# Mutations in a nanobody designed against a MoaD/ThiS family protein

The target is a MoaD/ThiS family protein from a Nitrospinota bacterium.

Target sequence: MRIILLPKGEEQEFSGRRRVAEVLKALDILPETVLVVKDNTLVTADEMVEADAVLRIIPVISGGHSGEMYQVS

Starting nanobody, numbered sequentially rather than by an antibody scheme: QVQLQESGGGLVQPGGSLRLSCAASGFTIDSYAIGWFRQAPGKEREFVAASIDLYDITNYADSVKGRFTISTDNAKNTVYLQMNSLNSGDTAVYYCAATLPSRIRNFGEGSFRYWGQGTQVTVSS

Predicted complex (target, then binder):
């Protein structure tokens, strides 16, 4: 599978079918710091991805609200 | 103050179409994760569709793929859910929801901070 690290677009390769969490661990990426996208669909850390998958990893930055929690009413 | 207001619900025949709207105020929709959820009587609220415009991300529940389309109009700060080929299983209250992308772990309702009041969609013969 191909891993594209945005915004730089650096590529990494992994062999075989893997769980997204395993890919992030191998790259030293905390799951809560990124969005993982397969095609144009968000995938979660618990999902399996196939050996021919292309994943884009997008860093997320909490603008002005970092570390702040909110309540769901 | 963040607000979400749904509209476009109603009574529709099987095979019919509806378009739901979610007007947002207090934030710009292009940088948020915007989702549609639904709750049928006696059931848990379930994910329908979501988008994150900034990253060109769209997700659909398997039960609505190919029939429903989420879209946005950033000039109107509004998200739409186009619902086609409706059937009785689509009868529910539909909710618009929003959250920051940094809060997303999955498209479970617990990831979403802001919620609209809901709009009723009824599919009956």
């Amino acid at each position: 599978m191909r891993i594209i690290l945005l915004p730089k677009g650096e590529e990494q390769e992994f062999s075989g079918r893997r769980r997204v969490a395993e890919v992030l661990k191998a790259l030293d990426i905390l799951p809560e710091t990124v969005l993982v996208v397969k095609d144009n669909t968000l995938v979660t850390a618990d999902e399996m991805v196939e050996a021919d998958a292309v994943l884009r990893i997008i860093p997320v930055i909490s603008g002005g609200h970092s570390g702040e929690m909110y309540q769901v009413s | 103050q963040v607000q979400l207001q749904e509209s476009g619900g109603g009574l529709v025949q099987p095979g019919g179409s509806l378009r739901l709207s979610c007007a947002a105020s207090g934030f710009t929709i292009d940088s948020y994760a915007i989702g549609w959820f639904r709750q049928a009587p006696g059931k848990e609220r379930e994910f329908v569709a979501a988008s994150i415009d900034l990253y060109d991300i769209t997700n659909y529940a398997d039960s609505v793929k190919g029939r429903f389309t989420i879209s946005t109009d950033n000039a109107k700060n509004t998200v739409y859910l186009q619902m086609n080929s409706l059937n009785s299983g689509d009868t529910a209250v539909y909710y618009c929801a929003a959250t920051l992308p940094s809060r997303i772990r999955n498209f479970g309702e617990g990831s979403f901070r802001y919620w609209g009041q809901g709009t009723q969609v009824t599919v009956s013969s």

All structures here, and all judgments of whether a mutation strengthens, weakens or maintains binding, are computed rather than measured.

1. The binder mutation Arg103Lys leaves predicted affinity essentially unchanged. In CDR3, Arg103 only grazes target His65, and the lysine finds no lasting partner, although the binder shifts on the target. Both side chains are long and positively charged, so arginine's guanidinium group appears to offer nothing special here. The starting design remains the template, the best design so far and the basis for the next round.

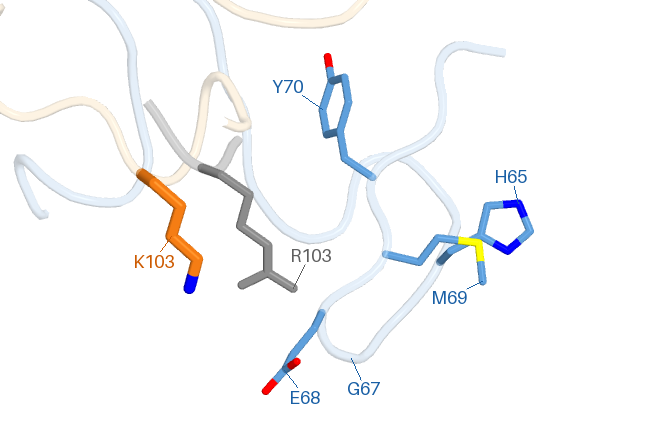
Arg103Lys, with the old side chain in gray, the new one in orange, and target residues including His65, Glu68 and Tyr70 in blue. Here and below, any dashes link polar atoms that lie close in one sampled model; the discussion ignores those that don't recur across predictions.

2. With Tyr55Val, predicted affinity falls sharply. The CDR2 tyrosine rests against target Leu35 and Ile58, two hydrophobic strand residues, whereas the valine variant cannot be placed reliably on the target. Valine is also nonpolar, but it is probably too short to cover the surface that the aromatic ring spans. The template keeps Tyr55.

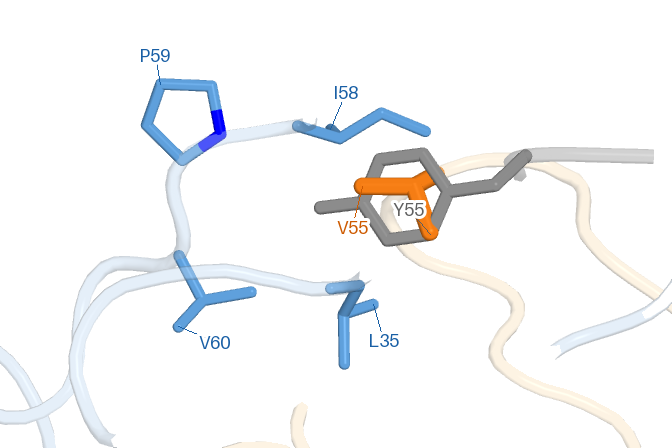
Tyr55Val beside target Leu35, Ile58, Pro59 and Val60.

3. Asn106Gly makes predicted affinity rise. The CDR3 asparagine has only a glancing contact with target Thr44; the glycine lightly brushes both Leu42 and Thr44, and the binder's position changes. Such faint contacts hardly explain the gain. Because glycine has no side chain and allows unusual backbone angles, it may let the loop settle more comfortably. This variant becomes the template.

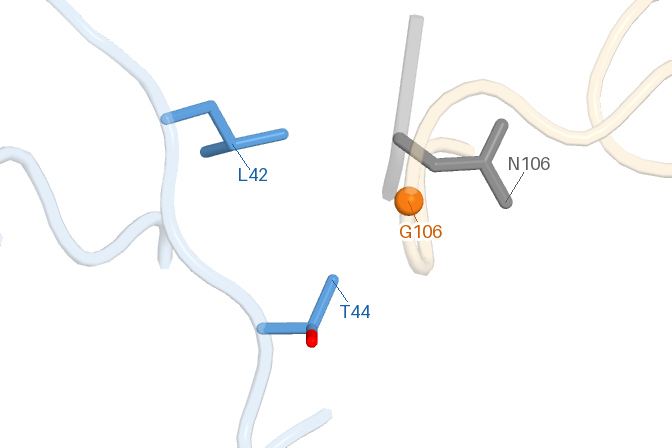
Asn106Gly with target Leu42 and Thr44.

4. Ile104Val is tried next, and predicted affinity rises. At this CDR3 position both residues lie against target Leu35, so the hydrophobic contact survives the removal of one carbon while the binder repositions. The smaller side chain may fit this spot more easily, though the partner is the same. Val104 joins Gly106 in the template.

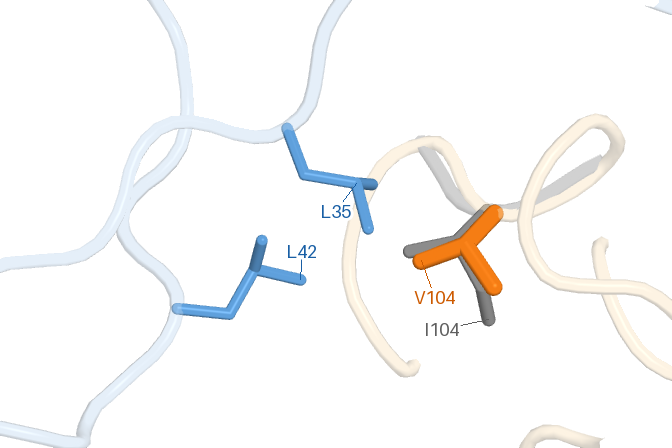
Ile104Val near target Leu35 and Leu42, with the old binder superimposed on the new pose.

5. After Ile57Val, predicted affinity holds steady. In the current template, Ile57 of CDR2 sits against target Val37 and Leu42, and valine maintains both contacts. The two residues are hydrophobic and branch at the β-carbon, which suggests that their shared shape is sufficient and isoleucine's extra carbon is dispensable. The mutation is not carried forward.

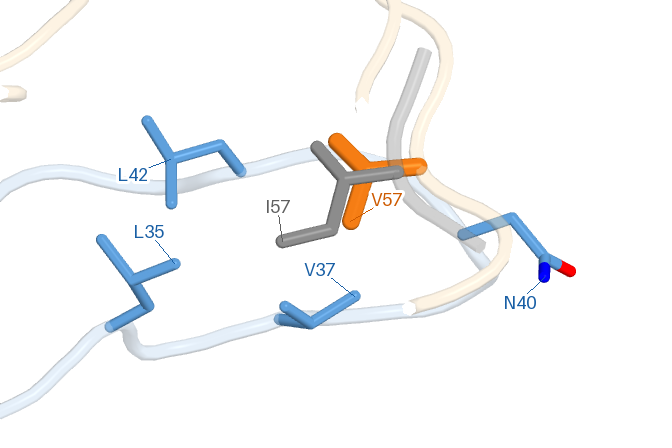
Ile57Val among target Leu35, Val37, Asn40 and Leu42.

6. The mutation Arg113Ala brings a fall in predicted affinity. Neither residue at this CDR3 position makes a persistent contact with the target, so direct contacts do not explain the loss. The arginine might help to support the loop's conformation in a way that a methyl group cannot. It stays in the template.

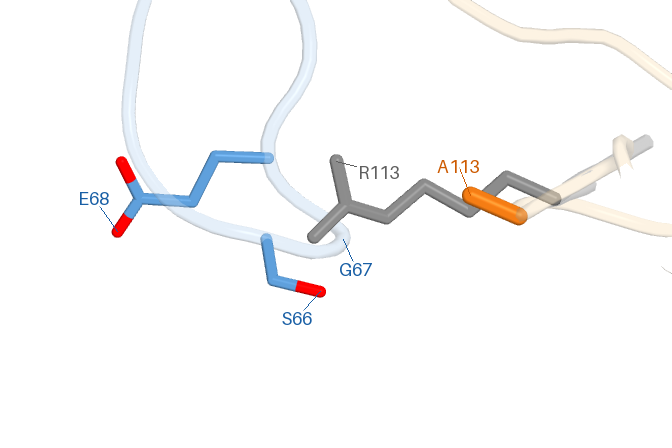
Arg113Ala with target Ser66, Gly67 and Glu68.

7. On introducing Pro101Asp, predicted affinity falls steeply. The CDR3 proline only skims target Leu35 and Val60, yet the aspartate variant yields no dependable model of the complex. The mutation both frees a constrained backbone and puts a negative charge near nonpolar side chains. Either could be responsible, and this round cannot separate them. Pro101 is retained.

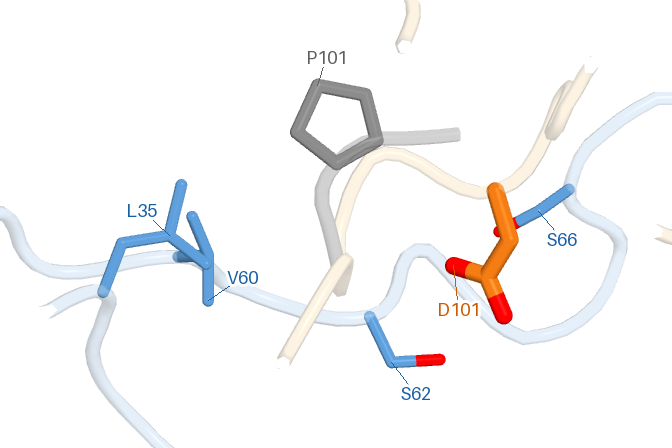
Pro101Asp overlaid on the earlier design's pose, with target Leu35, Val60, Ser62 and Ser66.

8. Tyr55Ile causes a large fall in predicted affinity. In this template, binder Tyr55 covers target Leu35 and Ile58 and also forms a hydrogen bond through its backbone to target Arg56. With isoleucine, the binder's placement becomes uncertain. Hydrophobicity alone thus seems insufficient: the site may need a broad, flat ring, or may tolerate branching near the backbone poorly. The template is unchanged.

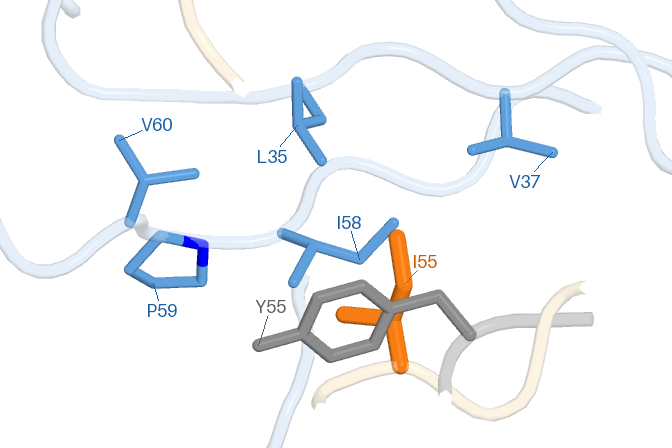
Tyr55Ile alongside target Leu35, Val37, Ile58, Pro59 and Val60.

9. For Tyr32Arg, predicted affinity falls far below that of the template. This CDR1 tyrosine has no stable contact with the target, but the arginine variant lacks a well-defined bound arrangement. No lost contact at this position accounts for that. One possibility is that the ring supports the neighbouring binder loops, a role that a flexible, charged side chain would fill poorly. The mutation is discarded.

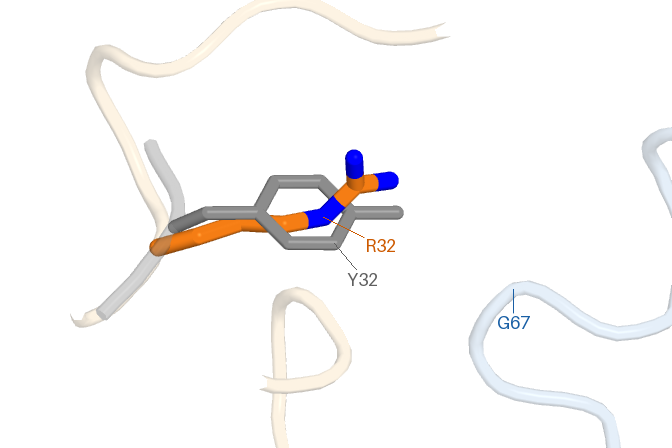
Tyr32Arg superimposed on the earlier design's pose, with target Gly67.

10. Tyr55Val, now made in the template carrying Ile104Val + Asn106Gly, again makes predicted affinity fall sharply. Where the tyrosine engages target Leu35 and Ile58 and bonds through its backbone to Arg56, valine gives no trustworthy complex. The two CDR3 mutations evidently do not compensate for the missing ring, and Tyr55 stays.

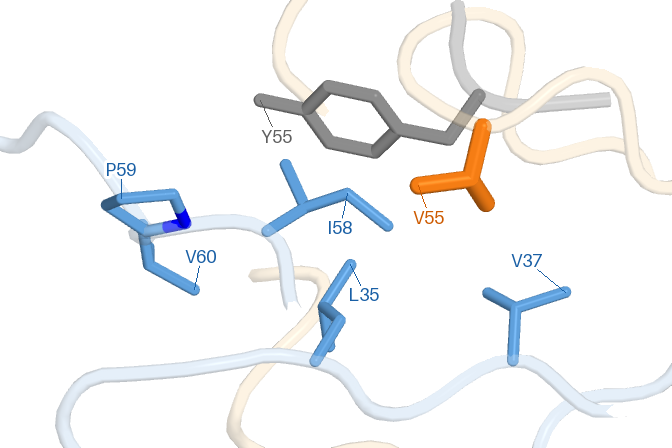
Tyr55Val with target Leu35, Val37, Ile58, Pro59 and Val60.

11. With Thr58Gln, predicted affinity stays about level. The backbone of this CDR2 residue forms a hydrogen bond with the backbone of target Asn40, both before and after the mutation. Since that bond uses no side-chain atoms, one uncharged polar residue can plausibly stand in for another. The template keeps its threonine.

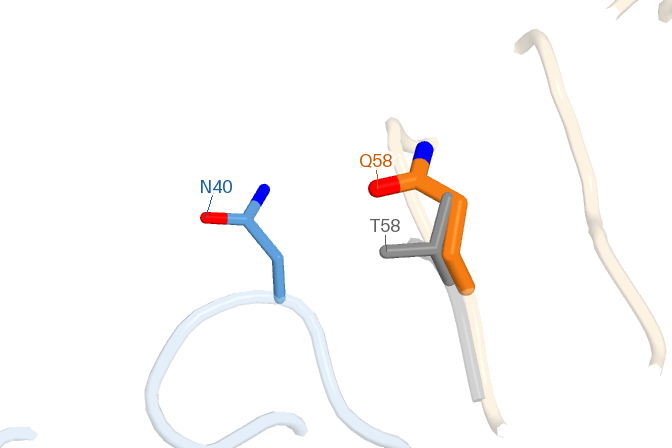
Thr58Gln next to target Asn40.

12. Phe107Leu leads to a fall in predicted affinity. The leucine in CDR3 still meets target Leu42, as the phenylalanine does, but elsewhere the backbone hydrogen bond from binder Tyr55 to target Arg56 disappears. The larger aromatic side chain may help to seat the binder so that CDR2 can make this bond. Keeping a local contact does not guarantee that the rest of the interface is kept, and Phe107 remains.

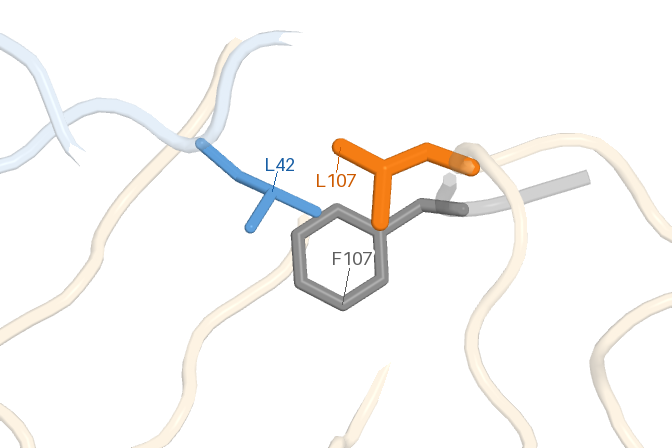
Phe107Leu beside target Leu42.

13. Tyr114Trp has no appreciable effect on predicted affinity. Neither aromatic residue at this CDR3 position touches the target consistently, although the modelled binder moves. The larger indole ring apparently finds no additional target surface to cover, and the mutation is not adopted.

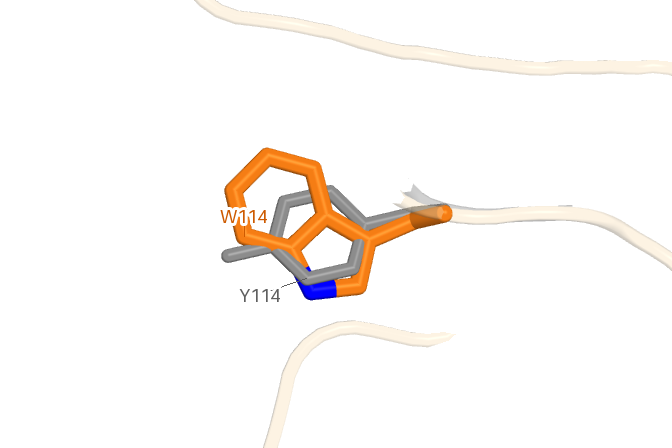
Tyr114Trp with the old binder overlaid on the new pose and no target residue near enough to draw.

14. When Thr58Ile is introduced, predicted affinity falls. The main-chain hydrogen bond between binder position 58 and target Asn40 persists, but binder Tyr55 loses its backbone bond to target Arg56, and binder Asp56 loses a hydrogen bond to target Asn40. Glutamine is tolerated here and threonine is itself β-branched, so neither size nor branching alone is a likely cause. The wholly nonpolar side chain may instead disturb this hydrogen-bonded stretch of CDR2. Thr58 is kept.

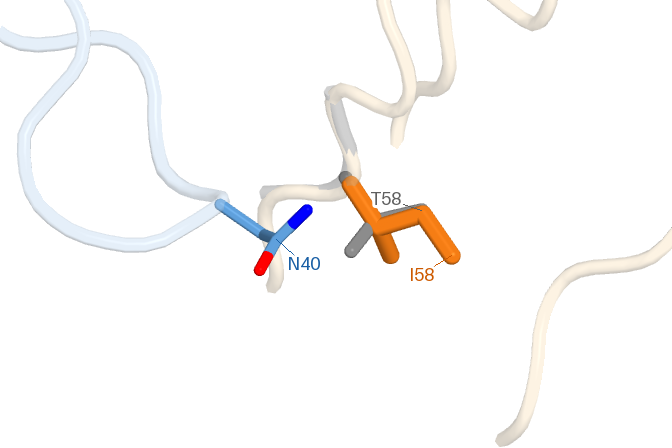
Thr58Ile with target Asn40.

15. Ile57Leu produces a steep fall in predicted affinity. The isoleucine nestles against target Val37 and Leu42, while the leucine variant has no reliable placement. The two are isomers of similar hydrophobicity, and the smaller valine is tolerated, which points to shape. Moving the branch from the β-carbon to the γ-carbon probably spoils the fit or alters the local backbone. The template is left as it is.

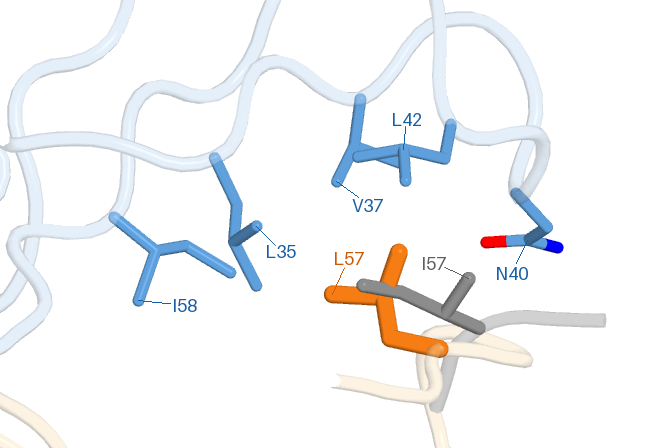
Ile57Leu among target Leu35, Val37, Asn40, Leu42 and Ile58.

16. With Ile57Asn, predicted affinity falls by a wide margin. The isoleucine's contacts with target Val37 and Leu42 give way to a complex too uncertain to interpret. Asparagine would bring a polar amide to a hydrophobic patch and, like leucine, it lacks a β-branch. All the variants at this position fit a preference for a nonpolar, β-branched residue, and Ile57 stays.

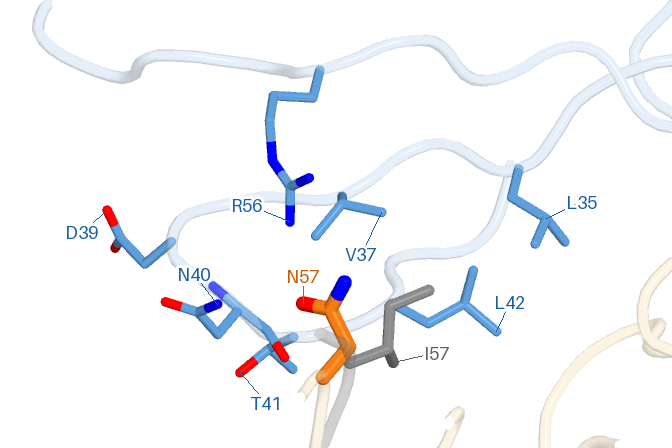
Ile57Asn laid over the earlier design's pose, with target residues including Val37, Asn40, Leu42 and Arg56.

17. With Ser111Glu, predicted affinity rises. Neither serine nor glutamate at this CDR3 position holds a contact with the target. The binder shifts, and its Ile57 leaves target Leu42 while staying against Val37. These contacts do not explain the improvement; the added negative charge might act through loop conformation or longer-range electrostatics. Glu111 is carried into the template.

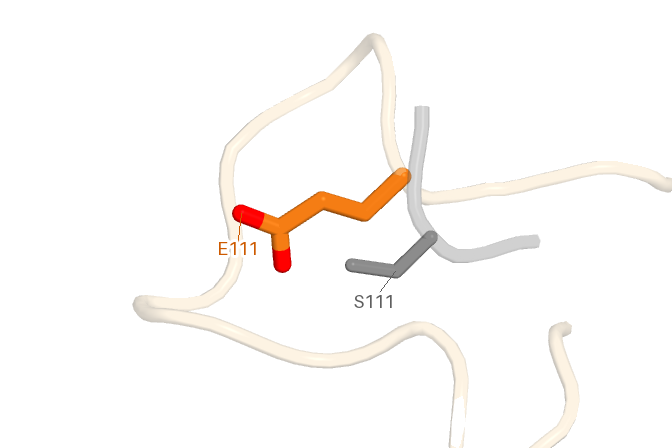
Ser111Glu, with no target residue close enough to be shown.

The best design overall carries Ile104Val + Asn106Gly + Ser111Glu. Its predicted affinity is far above that of the starting nanobody, and its interface is modelled with moderate confidence.

Final sequence: QVQLQESGGGLVQPGGSLRLSCAASGFTIDSYAIGWFRQAPGKEREFVAASIDLYDITNYADSVKGRFTISTDNAKNTVYLQMNSLNSGDTAVYYCAATLPSRVRGFGEGEFRYWGQGTQVTVSS

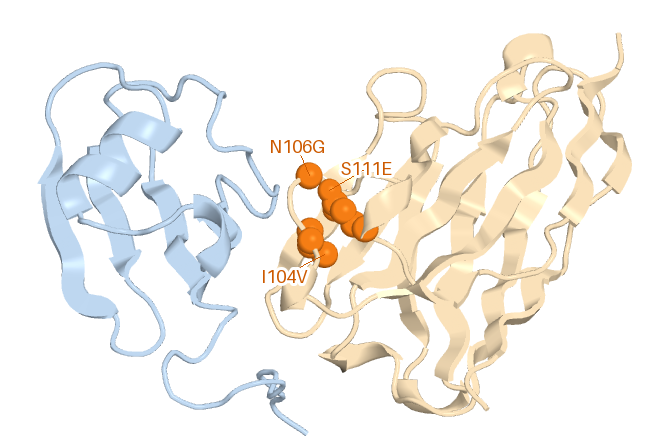
The whole final complex, with the target in pale blue, the binder in pale orange and the side chains that differ from the start as orange spheres.

Against this target, the predictions favor a binder whose CDR2 combines closely fitted hydrophobic contacts with hydrogen bonds. They favor tyrosine at binder position 55, over target Leu35 and Ile58, and isoleucine or valine at position 57, against target Val37. Binder Asp56 and the backbone of position 58 bond to target Asn40, with polar threonine or glutamine preferred at 58. Binder Asn59 lies against target Thr41 and Leu42 and bonds to the latter's backbone.

In CDR3, the predictions favor valine at 104 against target Leu35, phenylalanine at 107 against target Leu42, glycine at 106 and, away from direct contact, glutamate at 111. Binder Ser102 and Arg105 add contacts with target Val60 and Glu32, respectively, but like binder Asp56 and Asn59 they are never varied, so their ideal side chains are unknown.

The binder substitutions that the predictions advise against are valine or isoleucine at 55, leucine or asparagine at 57, isoleucine at 58 and leucine at 107. They also favor keeping binder Tyr32, Pro101 and Arg113, which touch the target little or not at all, yet whose tested replacements all make predicted affinity fall.